The target is a DUF982 domain-containing protein, with the sequence: MTQQLWNKPITVETRKPGQRLTIANTETATYYLLRNWPAKSHGIAFKNAKRTLISAHQGHVEALVARAAFLAALEESGIQIFEA

The starting design is a 94-residue minibinder: SIHLVALVRTKLGFRVWVFRDDKGSVPVIILPEKDDPKDDDMVPAVIDVNKSPSAKMVVDGKEVIGTAKREGNRLIVTVSYDGRSETMTFTLPQ

This is the structural model for those sequences.
Amino acid sequence: MTQQLWNKPITVETRKPGQRLTIANTETATYYLLRNWPAKSHGIAFKNAKRTLISAHQGHVEALVARAAFLAALEESGIQIFEA
Amino acid sequence: SIHLVALVRTKLGFRVWVFRDDKGSVPVIILPEKDDPKDDDMVPAVIDVNKSPSAKMVVDGKEVIGTAKREGNRLIVTVSYDGRSETMTFTLPQ
């Protein structure tokens, strides 16, 4: 099992108001995406991020590529990002 | 603080994600393998082994039931759907 660290973490709000999560690796991003994504926000960027994060865990995709896909999904969904 | 322990595809058409956090929780998330546009209202089955060892979701009008049981450093997960079931065993890292 390989943890793929991000050199610039992303802090997002969870489904519980006032609760934030700092995401610094592919594993935490996958957990957040599967647990906290609004159902109505499952667009193209969300589907791509899910696939890309799985590929990164399999060693087929670089961590930076997975981070970029995750950011695109956050932008698509309108999820607020906070500076860490 | 959250680590992916295992990711497997079942013969039943579901993916099983097994996580572990620093507090000893072992969240297990079960999702359909296929993306279906009609799933906007679907909530993934999420199992917290220590609090709620089973969870349910509905796929194609049929109930999906997931259960998880921890035996030492092993985790046993069962997924049932449409009259079929599949049991998987994972070794949890130290």
């Amino acid at each position: 099992m390989t943890q793929q660290l991000w050199n610039k973490p992303i802090t997002v709000e969870t489904r519980k108001p006032g609760q934030r999560l700092t995401i610094a690796n592919t594993e935490t991003a996958t957990y957040y995406l599967l647990r906290n994504w609004p159902a109505k926000s499952h667009g193209i960027a969300f589907k791509n991020a899910k696939r890309t994060l799985i590929s990164a865990h399999q060693g087929h995709v670089e961590a930076l590529v997975a981070r970029a896909a995750f950011l695109a999904a956050l932008e698509e969904s309108g999820i607020q990002i906070f500076e860490a | 603080s959250i680590h992916l322990v295992a990711l497997v595809r079942t013969k039943l058409g579901f993916r099983v994600w097994v996580f572990r956090d620093d507090k000893g929780s072992v969240p297990v998330i079960i999702l359909p393998e296929k993306d279906d546009p009609k799933d906007d209202d679907m909530v993934p089955a999420v199992i917290d082994v220590n609090k709620s060892p089973s969870a349910k979701m509905v796929v194609d009008g049929k109930e999906v039931i997931g259960t998880a049981k921890r035996e030492g450093n092993r985790l046993i997960v069962t997924v049932s759907y449409d009259g079929r079931s599949e049991t998987m065993t994972f070794t949890l890292p130290q």

All structures and binding effects described here are computed predictions; none has been measured.

The first design carries W17V, in the binder's second strand, where the tryptophan rests against target residues T30, L34, I54 and H57. For this variant, the predicted binding affinity declines, and the starting design remains the current lead. No reliable bound arrangement emerges. Valine is short and branches close to the backbone, so it probably cannot reach the helical surface that the indole ring covers.

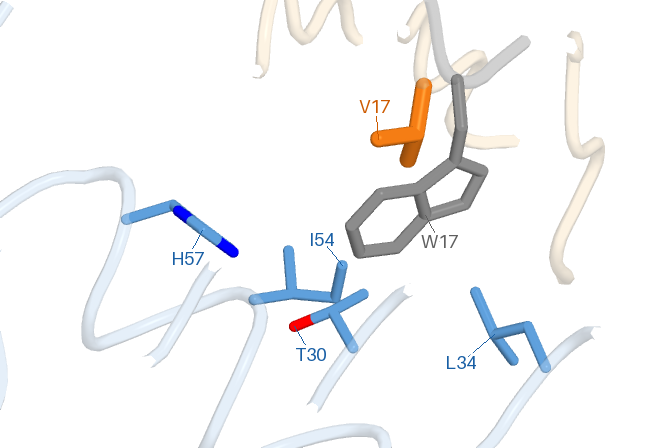
W17V beside target T30, L34, I54 and H57, with the old side chain in gray, the new one in orange and target residues in blue. These views use one predicted model apiece and draw its polar contacts as dashes; the description keeps to bonds found in a majority of the models.

I2L alters a first-strand isoleucine that lies against target Y31. Its modelled effect is to reduce target engagement relative to the current lead, and it is set aside. The variant cannot be placed on the target with confidence. Since the two side chains are equal in size and similarly hydrophobic, the position may be sensitive to shape.

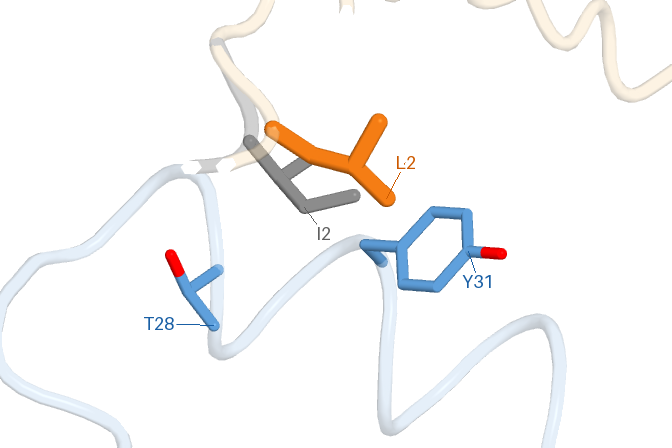
I2L laid onto the earlier design's pose, with target T28 and Y31.

The next design combines I2P with H3N, replacing both the isoleucine on target Y31 and a histidine that hydrogen-bonds to target Q3. It shows reduced predicted binding and is dropped. Its contacts are uncertain. Proline lacks a backbone amide hydrogen and could distort the strand, although the two mutations' effects cannot be separated.

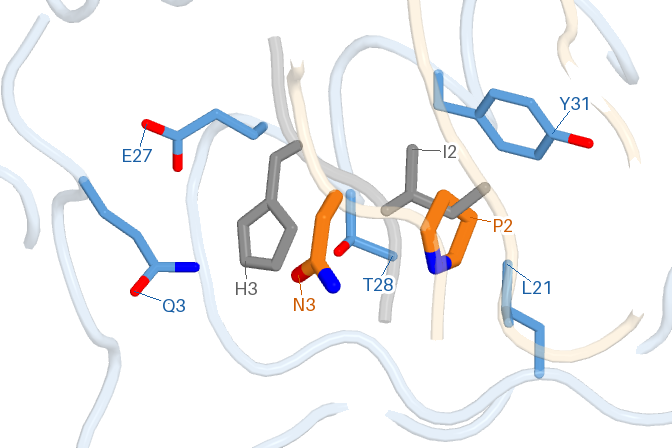
I2P and H3N among target Q3, L21, E27, T28 and Y31.

D35Q changes a binder loop aspartate that forms a salt bridge with target K50. For this variant, the computed affinity falls, leaving the current lead in place. The model finds no dependable complex. Glutamine can still form hydrogen bonds but is neutral, which suggests that a negative charge matters beside this lysine.

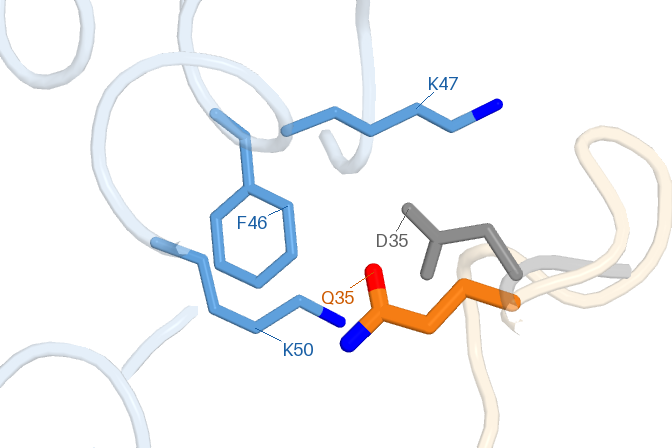
D35Q superimposed on the earlier design's pose, near target F46, K47 and K50.

L31T, in the third strand, replaces a leucine that contacts target L34. Predicted target engagement improves greatly, and this design becomes the current lead. The threonine only grazes L34, while binder F19 gains contact with that residue and binder D41 meets target K40. Binder W17 loses contact with target H57. A smaller, more polar side chain may let the sheet settle more comfortably against the target, though the contacts alone do not explain so large a gain.

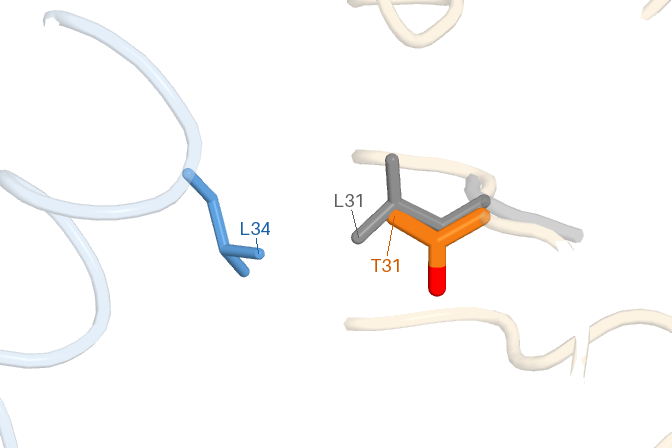
L31T next to target L34.

On this new background, H3N is paired with D41S. Binder H3 now only brushes target Q3 and E27, and D41, in a loop, leans on target K40. The variant shows weaker modelled binding and is not retained. N3 touches and hydrogen-bonds to target Q3, whereas S41 leaves K40 and makes only marginal contact with target A39. Removing an acid near a lysine may be a cost, but either mutation could be responsible.

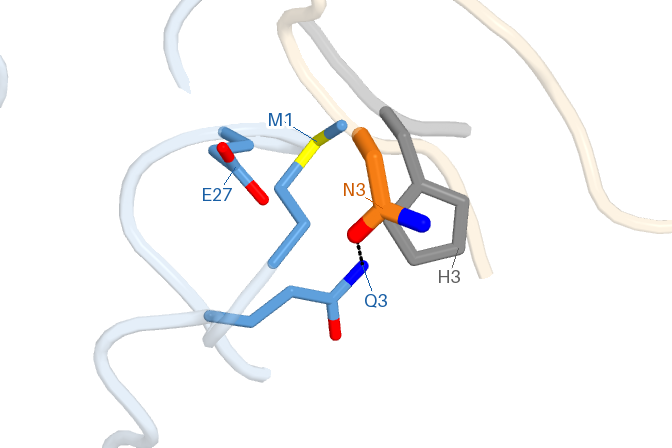
H3N with target M1, Q3 and E27.

P53N replaces a binder loop proline that has no persistent contact with the target. For the P53N variant, the predicted affinity holds steady, and the current lead is unchanged. The asparagine also stays clear of the target. A salt bridge appears between binder D48 and target R35, with no evident benefit.

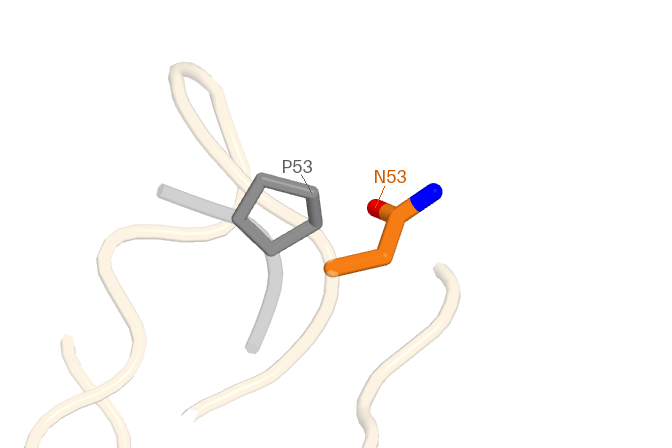
P53N, with no target residue close enough to be drawn.

L4Q and R15H are introduced together. Binder L4 sits against target E27 and H57 and makes a backbone hydrogen bond to E27, while binder R15 lies along target I54. The pair lowers computed engagement relative to the current lead and is discarded. Q4 keeps both neighbours and hydrogen-bonds to H57, but the backbone bond is gone, and H15 scarcely reaches I54. Binder D40 and D41 also lose their respective links to target H42 and K40. Poorer nonpolar packing at either mutated site could contribute.

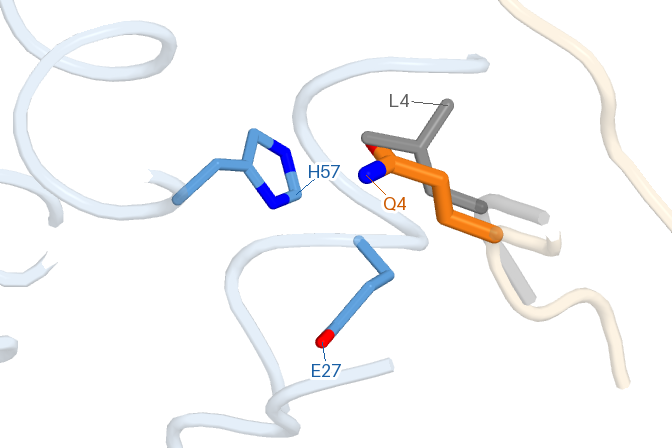
L4Q beside target E27 and H57.

L4V changes only the leucine that contacts target E27 and H57. The variant shows reduced predicted binding, so leucine stays. Valine touches both residues but lacks the backbone hydrogen bond to E27. Further away, binder F19, I29 and D35 lose their respective interactions with target L34, R35 and R51. The shorter side chain may shift how the whole binder sits.

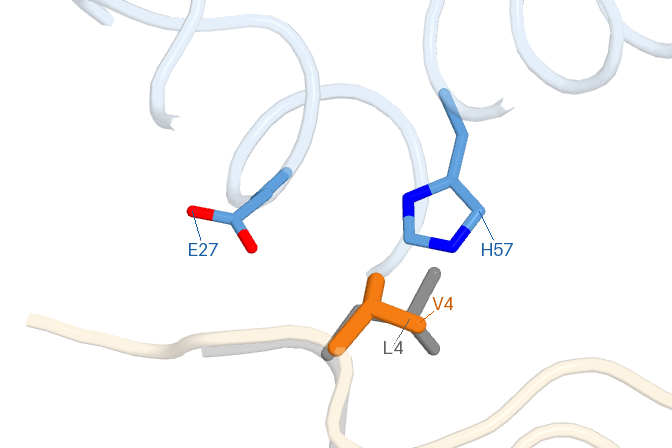
L4V beside target E27 and H57.

D35A removes a carboxylate from the binder loop. In the current lead, this aspartate touches target K47 and forms salt bridges with target K50 and R51. For this variant, the expected affinity drops sharply, and the aspartate is kept. No trustworthy binding mode is found. Together with D35Q, the result suggests that this basic patch needs an acidic partner, for which neither a polar amide nor a small neutral group substitutes.

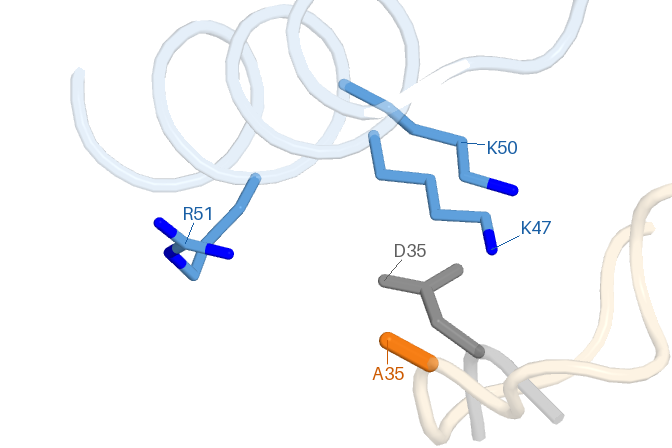
D35A with target K47, K50 and R51.

The following design joins I29F to D41N. Binder I29 contacts target Y31, L34 and R35, and D41 contacts target K40. Modelled engagement is comparable to that of the current lead, and neither mutation is adopted. F29 keeps the same partners, while N41 disengages. Binder F19 and V43 gain contacts with target T30 and A39, respectively, as binder D40 loses its backbone bond to target H42 and binder V46 leaves R35. Position 29 appears to have room for a ring, although gains and losses may be cancelling.

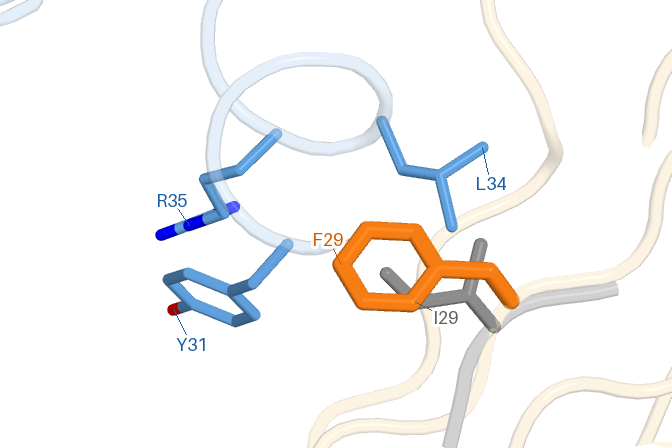
I29F against target Y31, L34 and R35.

I2A and T31K replace, respectively, the isoleucine lying on target T28 and Y31 and the threonine that skims target L34. This variant shows greatly reduced predicted binding and is rejected. Its position on the target is unresolved. Alanine would give up hydrophobic contact, and lysine would bring a positive charge near target K50; either or both may account for the loss.

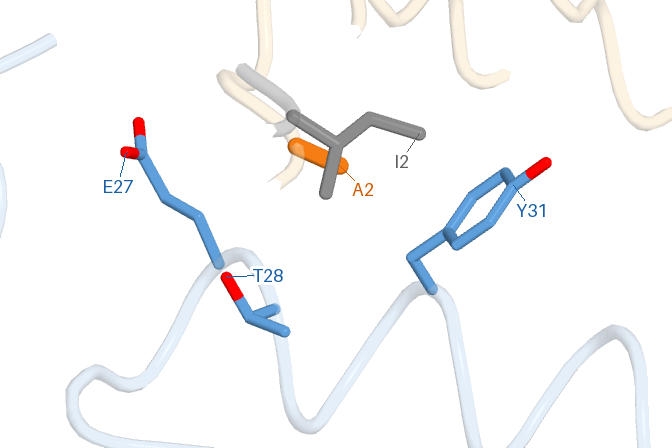
I2A near target E27, T28 and Y31.

L4Q is next combined with D35Q, altering the leucine on target E27 and H57 and the aspartate facing target K47, K50 and R51. For the double variant, the computed affinity declines steeply, and the current lead stands. There is no reliable complex to inspect. The decline agrees with the earlier designs containing these mutations, but the share due to each is unknown.

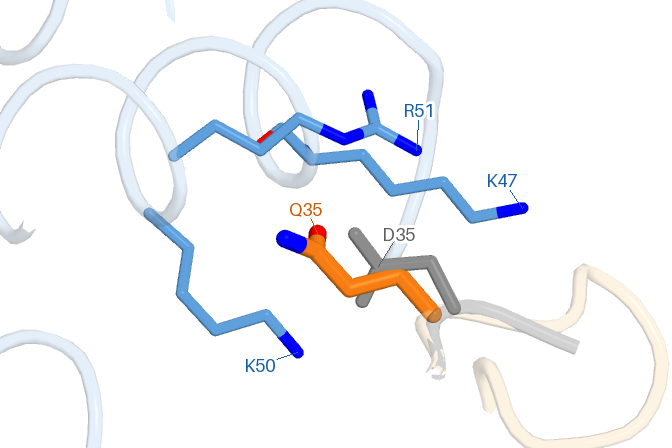
D35Q overlaid on the earlier design's pose, with target K47, K50 and R51.

Another design carries W17L and P27D. Binder W17 covers target T30, L34 and I54, and P27, in the third strand, rests on target Y31. The pair improves predicted engagement, and both mutations join L31T in the current lead. D27 keeps the contact with Y31, adds a hydrogen bond to it and forms a salt bridge with target R35. L17 retains contact with L34, binder F19 moves from L34 to T30, and binder T31 now touches and hydrogen-bonds to target K50. The new polar interactions plausibly help, and leucine may preserve packing that the shorter valine could not. Neither mutation is tested alone, so the credit cannot be assigned.

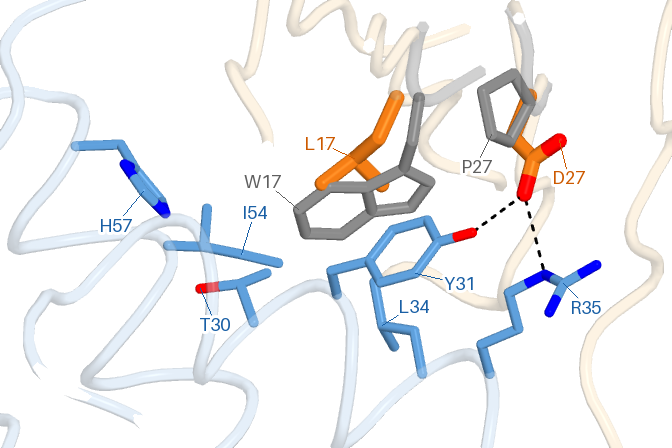
W17L and P27D with target T30, Y31, L34, R35, I54 and H57.

S25K replaces a third-strand serine with no lasting target contact. The variant shows essentially unchanged modelled binding and is not carried forward. The lysine reaches far enough to hydrogen-bond to target Y31, but it also approaches the positively charged target R35. Repulsion may offset the new bond.

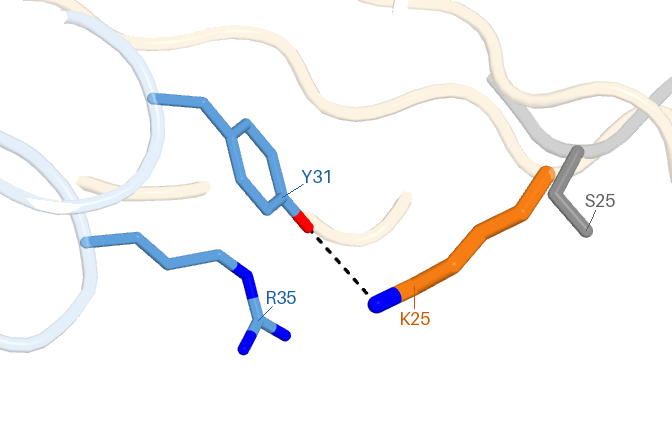
S25K near target Y31 and R35.

R15F exchanges the second-strand arginine that lies along target I54. For the R15F variant, the predicted affinity improves, making it the current lead. Phenylalanine contacts the same residue, and no interactions change elsewhere. An aromatic ring probably covers this nonpolar side chain better than either a flexible, charged arginine or the smaller, more polar histidine tried earlier.

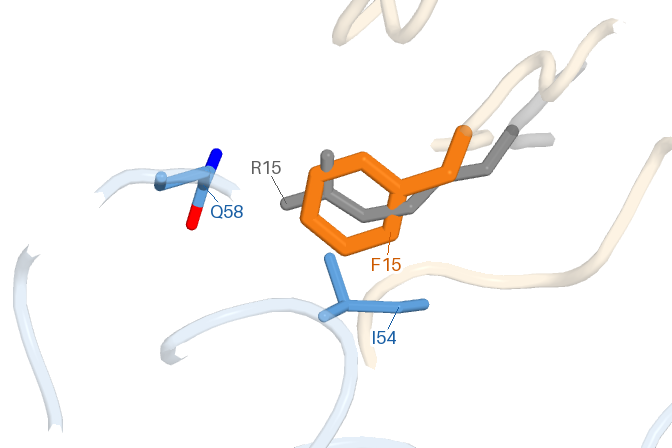
R15F with target I54 and Q58.

L4F places a ring where leucine now contacts target M1, E27 and H57 and makes a backbone hydrogen bond to E27. Computed engagement is reduced relative to the current lead, which keeps its leucine. F4 preserves the hydrogen bond and the contacts with E27 and H57 but loses M1, and binder I29 separates from target R35. As valine is also unfavourable, the site seems to select for leucine's size and shape as well as its hydrophobicity.

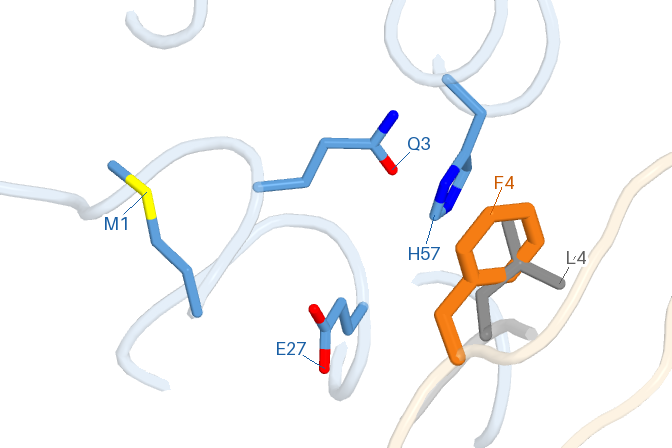
L4F among target M1, Q3, E27 and H57.

D27E lengthens the binder acid that touches and hydrogen-bonds to target Y31 and pairs with target R35. The variant shows about the same predicted binding, so aspartate remains. Glutamate maintains these interactions and adds packing against R35, while binder D40 no longer rests against target H42. The site apparently accepts a carboxylate at either length.

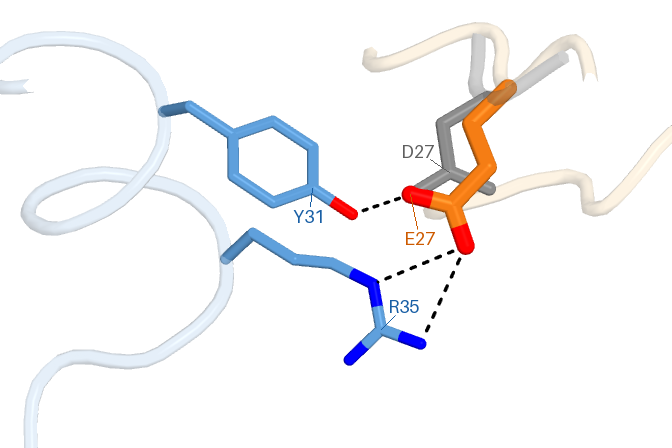
D27E beside target Y31 and R35.

A6T modifies a first-strand alanine in glancing contact with target M1. For this variant, the expected affinity stays level, and the current lead is retained. Threonine makes no sustained target contact, consistent with a peripheral position that contributes little.

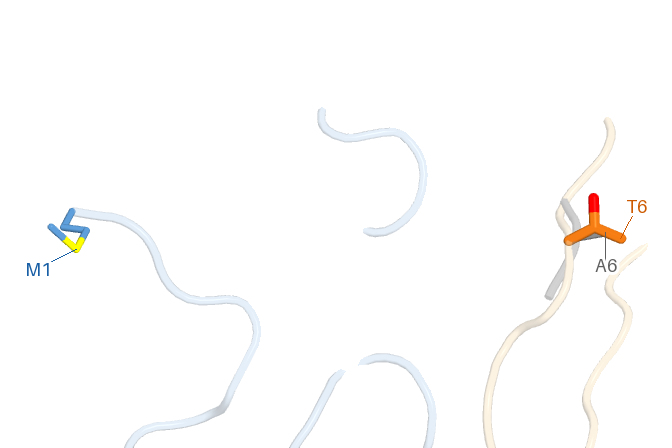
A6T near target M1.

The best design overall carries R15F, W17L, P27D and L31T. It is predicted to bind far better than the starting design, with a confidently modelled interface. Its sequence is: SIHLVALVRTKLGFFVLVFRDDKGSVDVIITPEKDDPKDDDMVPAVIDVNKSPSAKMVVDGKEVIGTAKREGNRLIVTVSYDGRSETMTFTLPQ

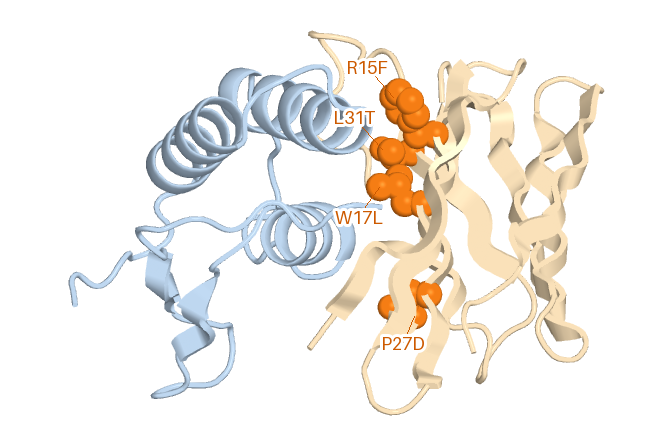
The final complex, with the target in pale blue, the binder in pale orange and side chains that differ from the start as orange spheres.

The predictions favour a binder that lays hydrophobic strand residues across the target's helices. Binder I2 covers target T28 and Y31, L4 fits against target M1, E27 and H57, and L7, F15 and L17 gather around target I54. Binder L17, F19 and I29 together cover target T30, Y31 and L34. Among the residues tried, isoleucine is preferred at position 2, leucine at 4 and phenylalanine at 15. Leucine serves at 17, at least alongside D27.

Around this core, the predictions favour acidic and polar partners for the target's basic residues. Binder position 27 takes aspartate or glutamate to engage target Y31 and R35, and position 31 suits a small, polar threonine beside target K50. Binder D35 supplies negative charge to target K47 and K50, within a loop that also makes backbone hydrogen bonds to target K47 and H42 and a salt bridge from binder D40 to K47. The changes to avoid are neutralising D35, reshaping I2 or L4, and shortening position 17 to valine. Lysines placed near the target's positive charges bring no predicted benefit, nor do the mutations tried at the outlying binder positions 6 and 53.